Scientist: The target is a DUF188 family protein from Halobacterium: MQAVAIDTNALLLPATQPLRLFEELDRLLGDYDAVVPQAVHDELVALAAGAGETASAASVGVDLATDRCGTLRTDVSYADDALHALAVSEDVDAVVTNDGPLKERVLDAGTPVIHLRGRTQLTITRP

The starting binder is a nanobody: QWQLVESGGGLVQAGGSLRLSCTASGFIYRIDLMGWYRQTAGNEREWVAFIYKGFIAFYADSVKGRFTISRDNAKNTVYLQMNSLKPEDTAVYYCATMQLGGGRTESWGQGTPVTVSS

Modelled complex:
Amino acid sequence: MQAVAIDTNALLLPATQPLRLFEELDRLLGDYDAVVPQAVHDELVALAAGAGETASAASVGVDLATDRCGTLRTDVSYADDALHALAVSEDVDAVVTNDGPLKERVLDAGTPVIHLRGRTQLTITRP
Amino acid sequence: QWQLVESGGGLVQAGGSLRLSCTASGFIYRIDLMGWYRQTAGNEREWVAFIYKGFIAFYADSVKGRFTISRDNAKNTVYLQMNSLKPEDTAVYYCATMQLGGGRTESWGQGTPVTVSS
């Protein structure tokens, strides 16, 4: 059973792009568990409390995290640092993120990154 | 502890274009959102466009397809390219930033006026 950690930006995309996030993860992976660090969940909640289309997209992201993911407690308050820590500790088998600097950190830790390819698909980059 | 400085406003004819910029100066750590509100006299500020971490852009319906937001993370500068301007776009445009770690903190600048004449 693979565990994949999902970054905030990936959970924002379903509201703004024709990306079927979990269908794409199903296509790329066999059996897996999707997890969201507490820092990512908190970031989504903070965005959802704001205004405009950002808040609407983040509200969808909160629903997806709640409905489709487990939540991992961490001591780390920043989402990118929490995801990097999971990659370093090998607590997850991949990280789903479109953030370039985080992708480089995760690959440097020896963990695959799942990210957007085009507008509708995900792909895997391996260390 | 940082200041936001907007520029690029002015007078333009309908159908024209302007490019606004906003630079965050001072000590800057982990700005998650940067973007723009606008306000006309006697009205509440209207949310216009924001960009999350330099690559996920969000727009109000009234500006989609005409405005493009982008961010240079190295310079902590956000740009709003405003094309096909209409008299209804006349407002004072305010740059805003938001940090999300440990809660939600919002900052904004003094505003830059934009006038679109018919």

With each chain numbered sequentially, rather than by an antibody scheme, how does it sit?

Colleague: Its CDR2 residues Y52, F55, I56 and F58 lie across a largely helical surface. CDR1 reaches the target's Y78, D80 and D81, while CDR3 meets its E43, A46 and L47. The structures, and the effect of every substitution, are inferred from computational predictions rather than measured.

Scientist: Binder F58 rests against target T16, E53, T54 and A57. Is F58→V likely to hurt the interaction?

Colleague: Yes, it likely hurts it badly. No reliable pose emerges. Valine is probably too short to cover the patch beneath the ring.

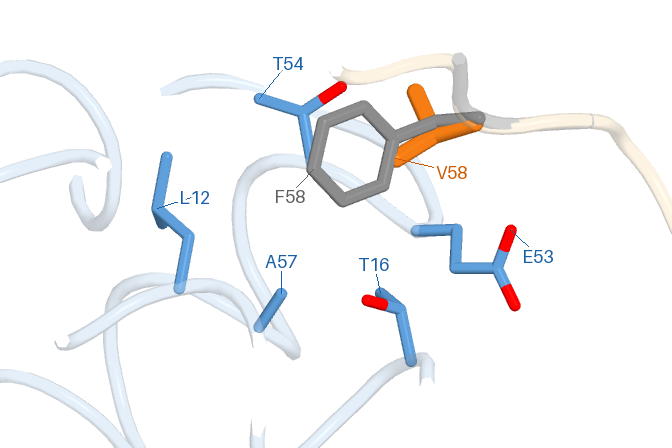
F58→V overlaid on the earlier pose, old side chain gray, new orange, and target L12, T16, E53, T54 and A57 blue. In every panel, a dashed line is a polar contact in that particular model; some don't hold up in repeat predictions, and the text doesn't count them.

Scientist: Binder Y52 touches target T8, N9, L12 and L47 and hydrogen-bonds to E43, while R104, in CDR3, touches target A46. After Y52→F and R104→V, does the binder attach better?

Colleague: No, it is predicted to attach far less well, and its placement is uncertain. Phenylalanine lacks the hydrogen-bonding hydroxyl, but either substitution could be responsible.

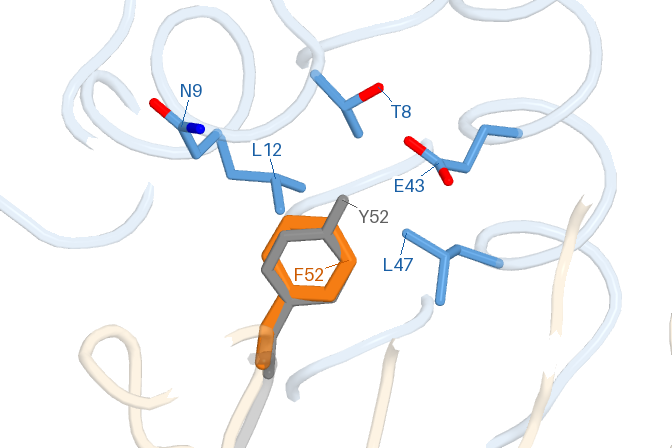
Y52→F with target T8, N9, L12, E43 and L47.

Scientist: Does R104→G alone, beside target A46, bind more tightly than the baseline?

Colleague: No, far less tightly in the prediction, with no dependable pose. Glycine removes the side chain and may also make CDR3 too flexible.

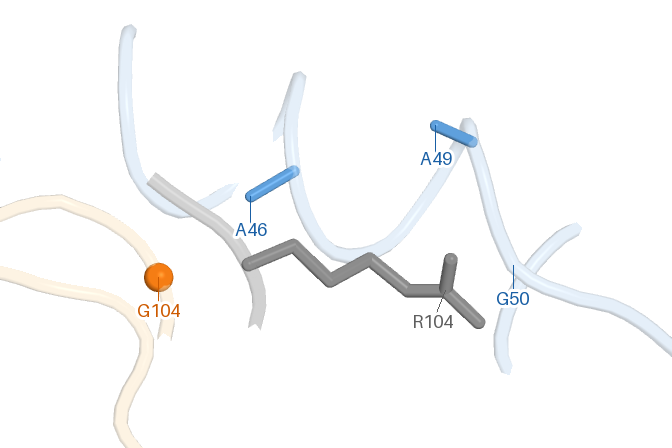
R104→G with target A46, A49 and G50.

Scientist: Binder I56 touches target N9, L12 and L13, sharing the first two with binder Y52. Will the target be bound less tightly after Y52→L and I56→V?

Colleague: Yes, predicted binding is far weaker, and the pose is unresolved. Both side chains shrink, perhaps underfilling that shared surface, though their effects can't be separated.

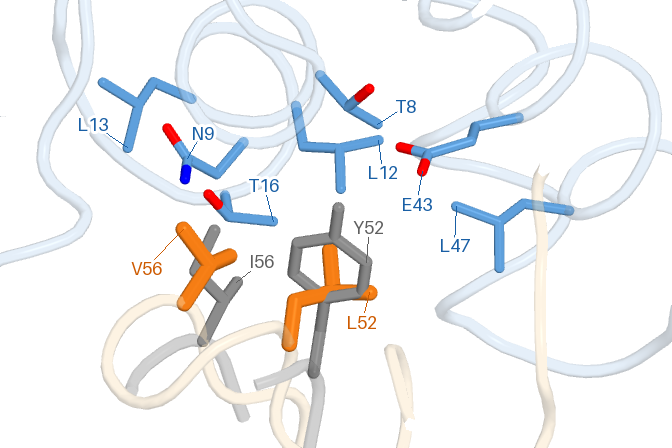
Y52→L and I56→V with target T8, N9, L12, L13, T16, E43 and L47.

Scientist: I28, in CDR1, has no lasting target contact. Does I28→T, together with I56→L on that same surface, enhance binding?

Colleague: Yes, it greatly enhances predicted binding, and this mutant becomes the baseline. T28 makes no steady contact either. L56 touches target N9 and L12, and binder F58 gains target L12, while binder Y29 and L33 ease off target Y78 and T54. Leucine's different branching may fit better, but this pair doesn't isolate it.

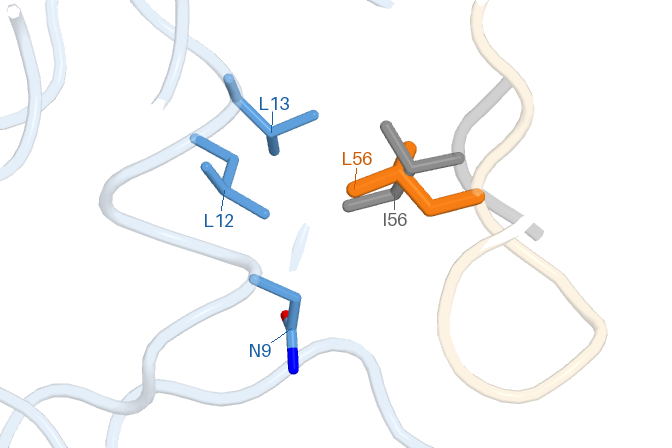
I56→L with target N9, L12 and L13.

Scientist: Y29, in CDR1, now only grazes target Y78. Is Y29→M likely to hurt?

Colleague: No, the predicted interaction stays about the same, so the baseline keeps tyrosine. Methionine also just brushes Y78, and binder L33 regains target T54. The ring seems to contribute little.

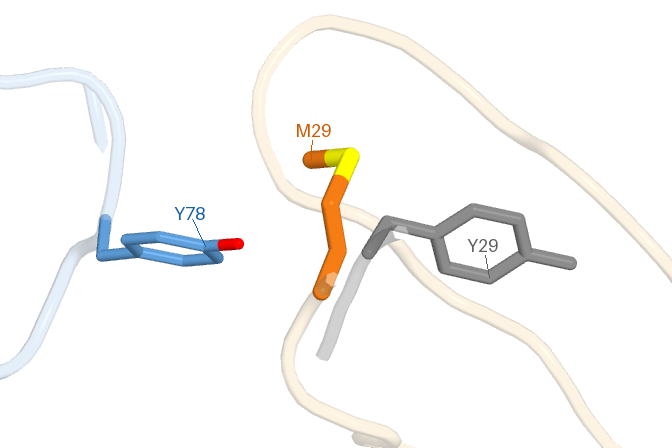
Y29→M with target Y78.

Scientist: F50, in CDR2, lightly touches target T54. Does the binder attach better after F50→R?

Colleague: No, it is expected to attach far less well, with no convincing pose. That faint contact hardly explains it; a charge here may disturb the binder's own packing.

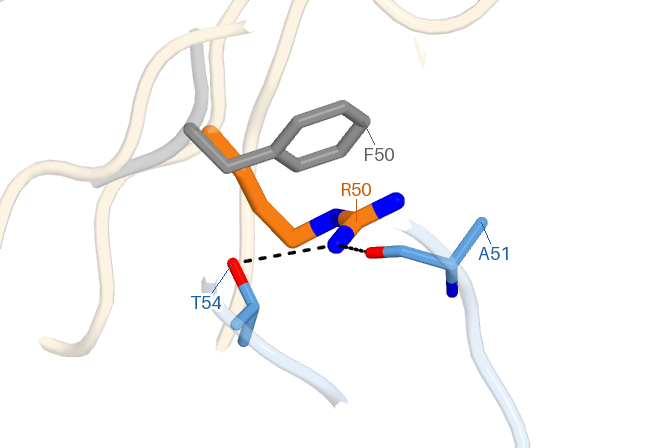
F50→R with target A51 and T54.

Scientist: Binder F55 lies against target N9, N98 and D99, and binder R104 now against target A46 and A49. Does the mutant with F55→D and R104→T bind more tightly than the baseline?

Colleague: No, far less tightly, as modelled. D55 loses steady contact and T104 scarcely reaches A46. Binder R30 trades target Y78 and D81 for D99, and binder K53 pairs with target E43. Aspartate may be repelled by target D99, though either substitution could contribute.

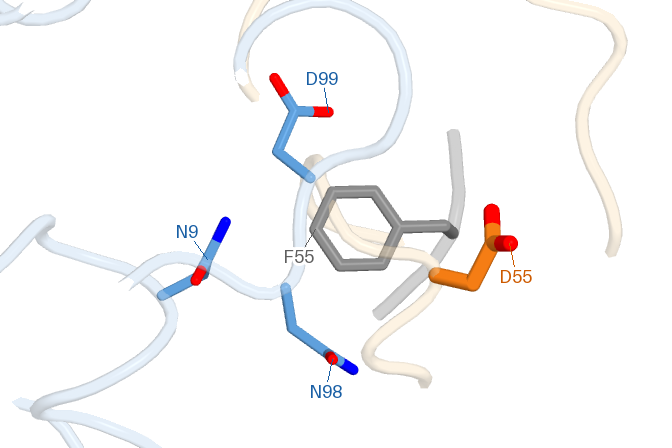
F55→D with target N9, N98 and D99.

Scientist: D32, in CDR1, sits near the similarly negative target E43. Will binding be less tight after D32→N plus R104→P, which replaces the arginine on target A46 and A49?

Colleague: Yes, it is predicted to be less tight. N32 hydrogen-bonds to E43, but P104 has no steady contact, and binder L56 and F58 lose target N9 and L12 respectively. Proline's cost may outweigh any relief from repulsion.

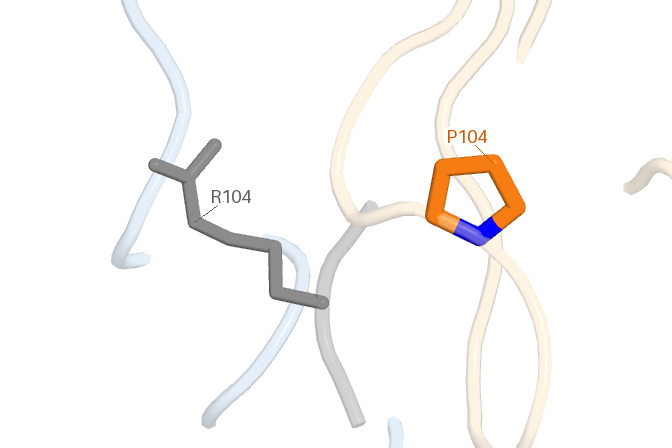
R104→P, with the old binder overlaid on the new pose and no target residue close enough to draw.

Scientist: Binder M98, in CDR3, makes no consistent target contact. Does M98→I enhance binding?

Colleague: Yes, it enhances computed binding and joins the baseline. Isoleucine makes no consistent contact either, although binder L33 regains target T54. The benefit may be indirect, with a branched side chain steadying the loop.

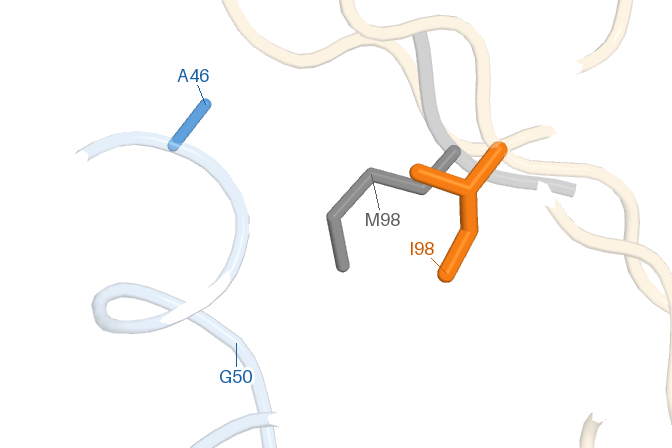
M98→I with target A46 and G50.

Scientist: Binder F58 now covers target L12, T16, E53, T54 and A57. Is F58→L likely to hurt?

Colleague: Yes, the predicted loss is large. Leucine keeps only T16 and T54, and binder R104 leaves target A46. As with valine, being hydrophobic apparently can't replace the ring's breadth.

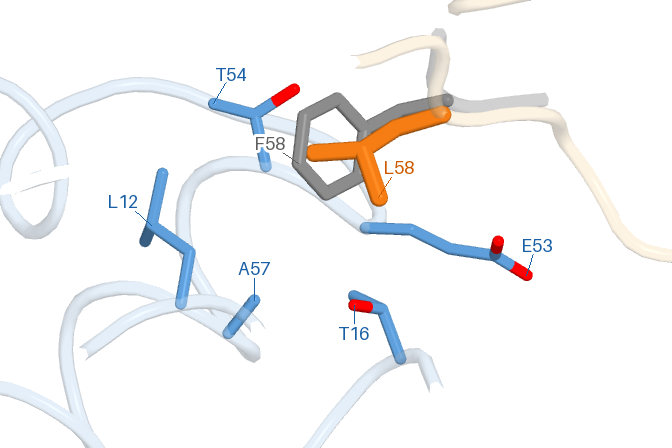
F58→L with target L12, T16, E53, T54 and A57.

Scientist: In this baseline, binder L56 touches target N9, L12 and L13. Does the reversal L56→I attach better?

Colleague: No, it is predicted to attach less well, which isolates a preference for leucine. Isoleucine loses L13 here but touches it in the starting design, so that contact alone isn't the explanation.

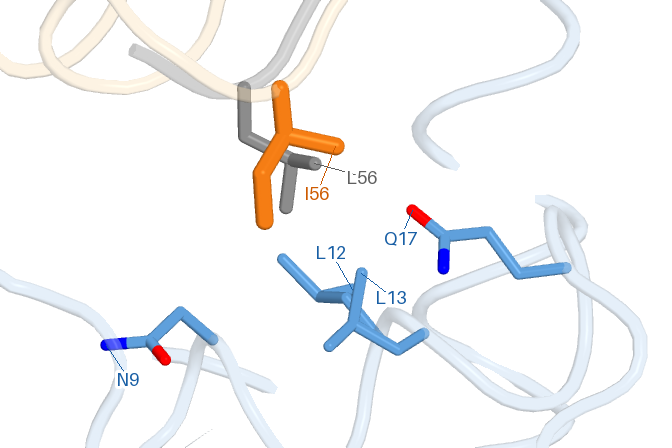
L56→I with target N9, L12, L13 and Q17.

Scientist: Does F55→I, replacing the ring on target N9, N98 and D99, bind more tightly than the baseline?

Colleague: No, less tightly in the prediction. Isoleucine keeps those neighbours, while binder R104 loses target A46. A flat ring may lie better against these planar polar groups.

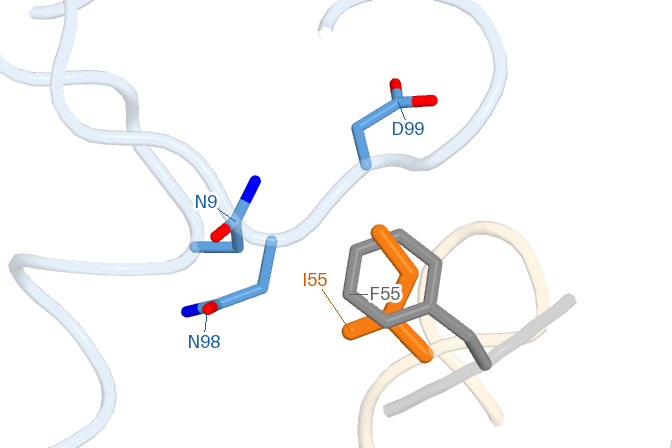
F55→I with target N9, N98 and D99.

Scientist: R30, in CDR1, forms salt bridges with target D80 and D81, and meets target Y78 through packing and a backbone hydrogen bond. Will binding be less tight after R30→N plus F58→A, which removes the ring over target T16 and T54?

Colleague: Yes, it is expected to be far less tight, and no trustworthy pose remains. Losing the charge and the ring could both matter.

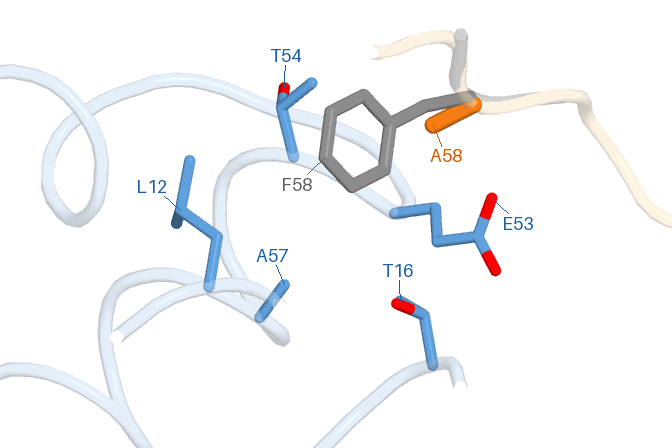
F58→A overlaid on the earlier pose, with target L12, T16, E53, T54 and A57.

Scientist: Do Y29→L and R30→L, both beside target Y78, enhance binding?

Colleague: No, they sharply reduce predicted binding. Neither leucine holds a contact, though binder K53 picks up target D80. Since position 29 tolerates methionine, the lost arginine is the likelier cause.

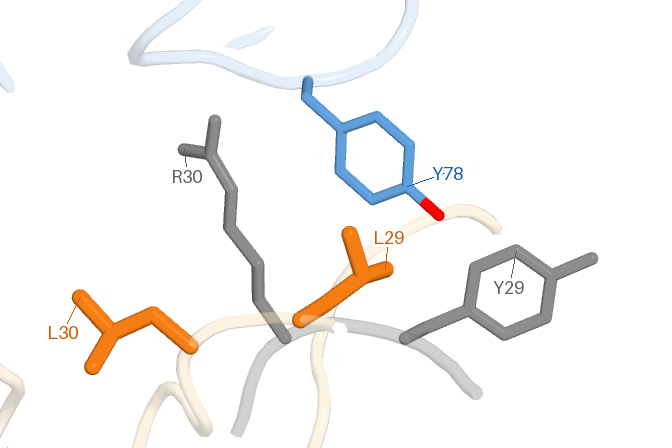
R30→L and Y29→L with target Y78, the old binder overlaid on the new pose.

Scientist: Is R30→F alone, facing target Y78, D80 and D81, likely to hurt?

Colleague: Yes, it likely hurts severely. Phenylalanine finds no stable contact, and new salt bridges from binder K53 to target D80 and D99 don't compensate. This acidic patch seems to need a positive charge at position 30.

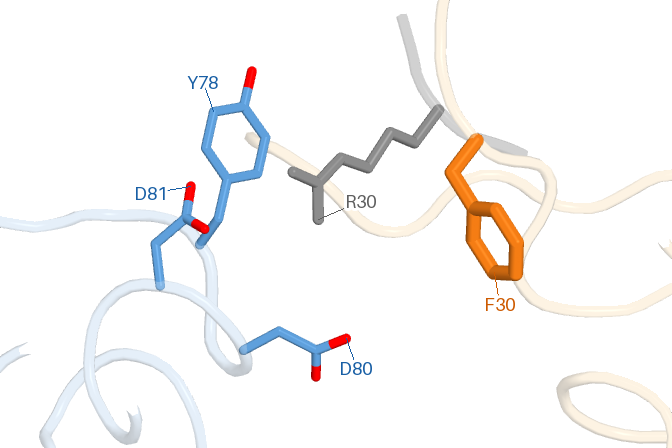
R30→F with target Y78, D80 and D81.

Scientist: Y59, in CDR2, makes a backbone hydrogen bond to target E53. Does the binder attach better after Y59→L?

Colleague: No, less well, as modelled. Leucine only skims E53, and binder L33 and W47 lose target T54 and A51, despite gains by binder K53 and R104. Tyrosine may hold the backbone in position for that bond.

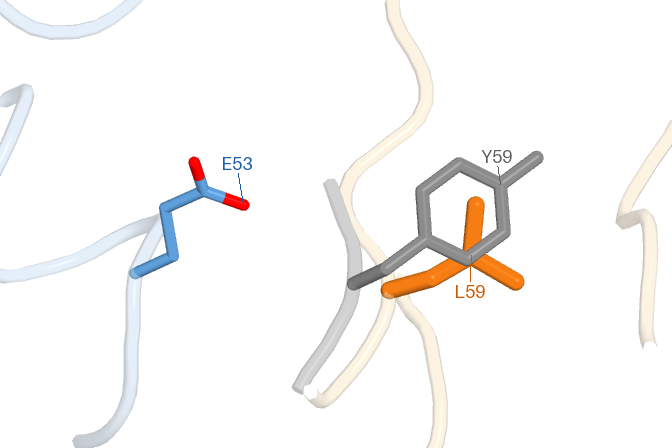
Y59→L with target E53.

Scientist: The binder's own A57, in CDR2, has no persistent target contact. Does the A57→P mutant bind more tightly than the baseline?

Colleague: Yes, it is predicted to bind more tightly and becomes the baseline. Proline has no persistent contact either, so contacts don't explain the gain. It may stiffen the backbone between binder L56 and F58.

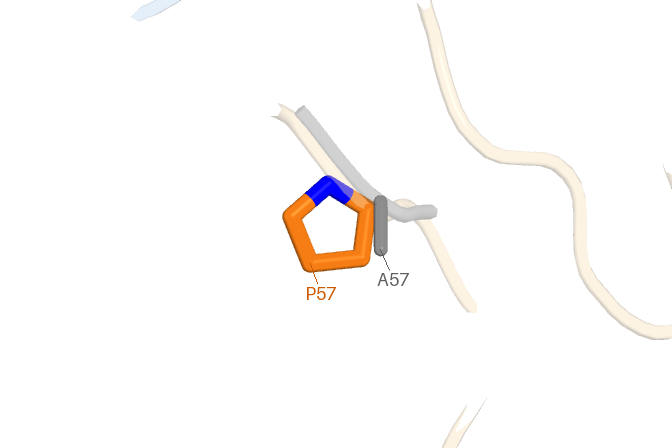
A57→P, with no target residue close enough to draw.

Scientist: Which design ranks highest overall?

Colleague: The one carrying I28→T, I56→L, A57→P and M98→I, which ranks far above the start and has a confidently predicted interface: QWQLVESGGGLVQAGGSLRLSCTASGFTYRIDLMGWYRQTAGNEREWVAFIYKGFLPFYADSVKGRFTISRDNAKNTVYLQMNSLKPEDTAVYYCATIQLGGGRTESWGQGTPVTVSS

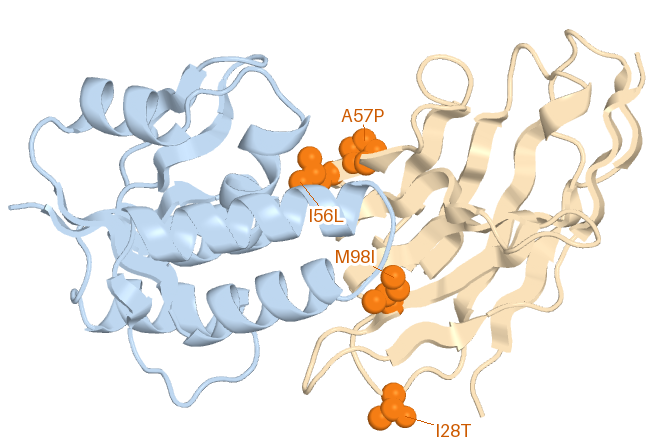
The final complex, target pale blue and binder pale orange, with side chains that differ from the start as orange spheres.

Scientist: So what does this target want from a binder?

Colleague: The predictions favor arginine at binder position 30 against target D80 and D81, phenylalanine at 55 and 58, and leucine at 56 over target N9, L12 and L13. They support keeping binder F50, Y59 and R104, and probably Y52 with its hydrogen bond to target E43, although Y52 never changes alone. Away from direct contact, they favor binder P57 and I98, perhaps as loop supports. They argue against smaller side chains at 58, losing the ring at 55, hydrophobic replacements at 30, arginine at 50 and glycine at 104.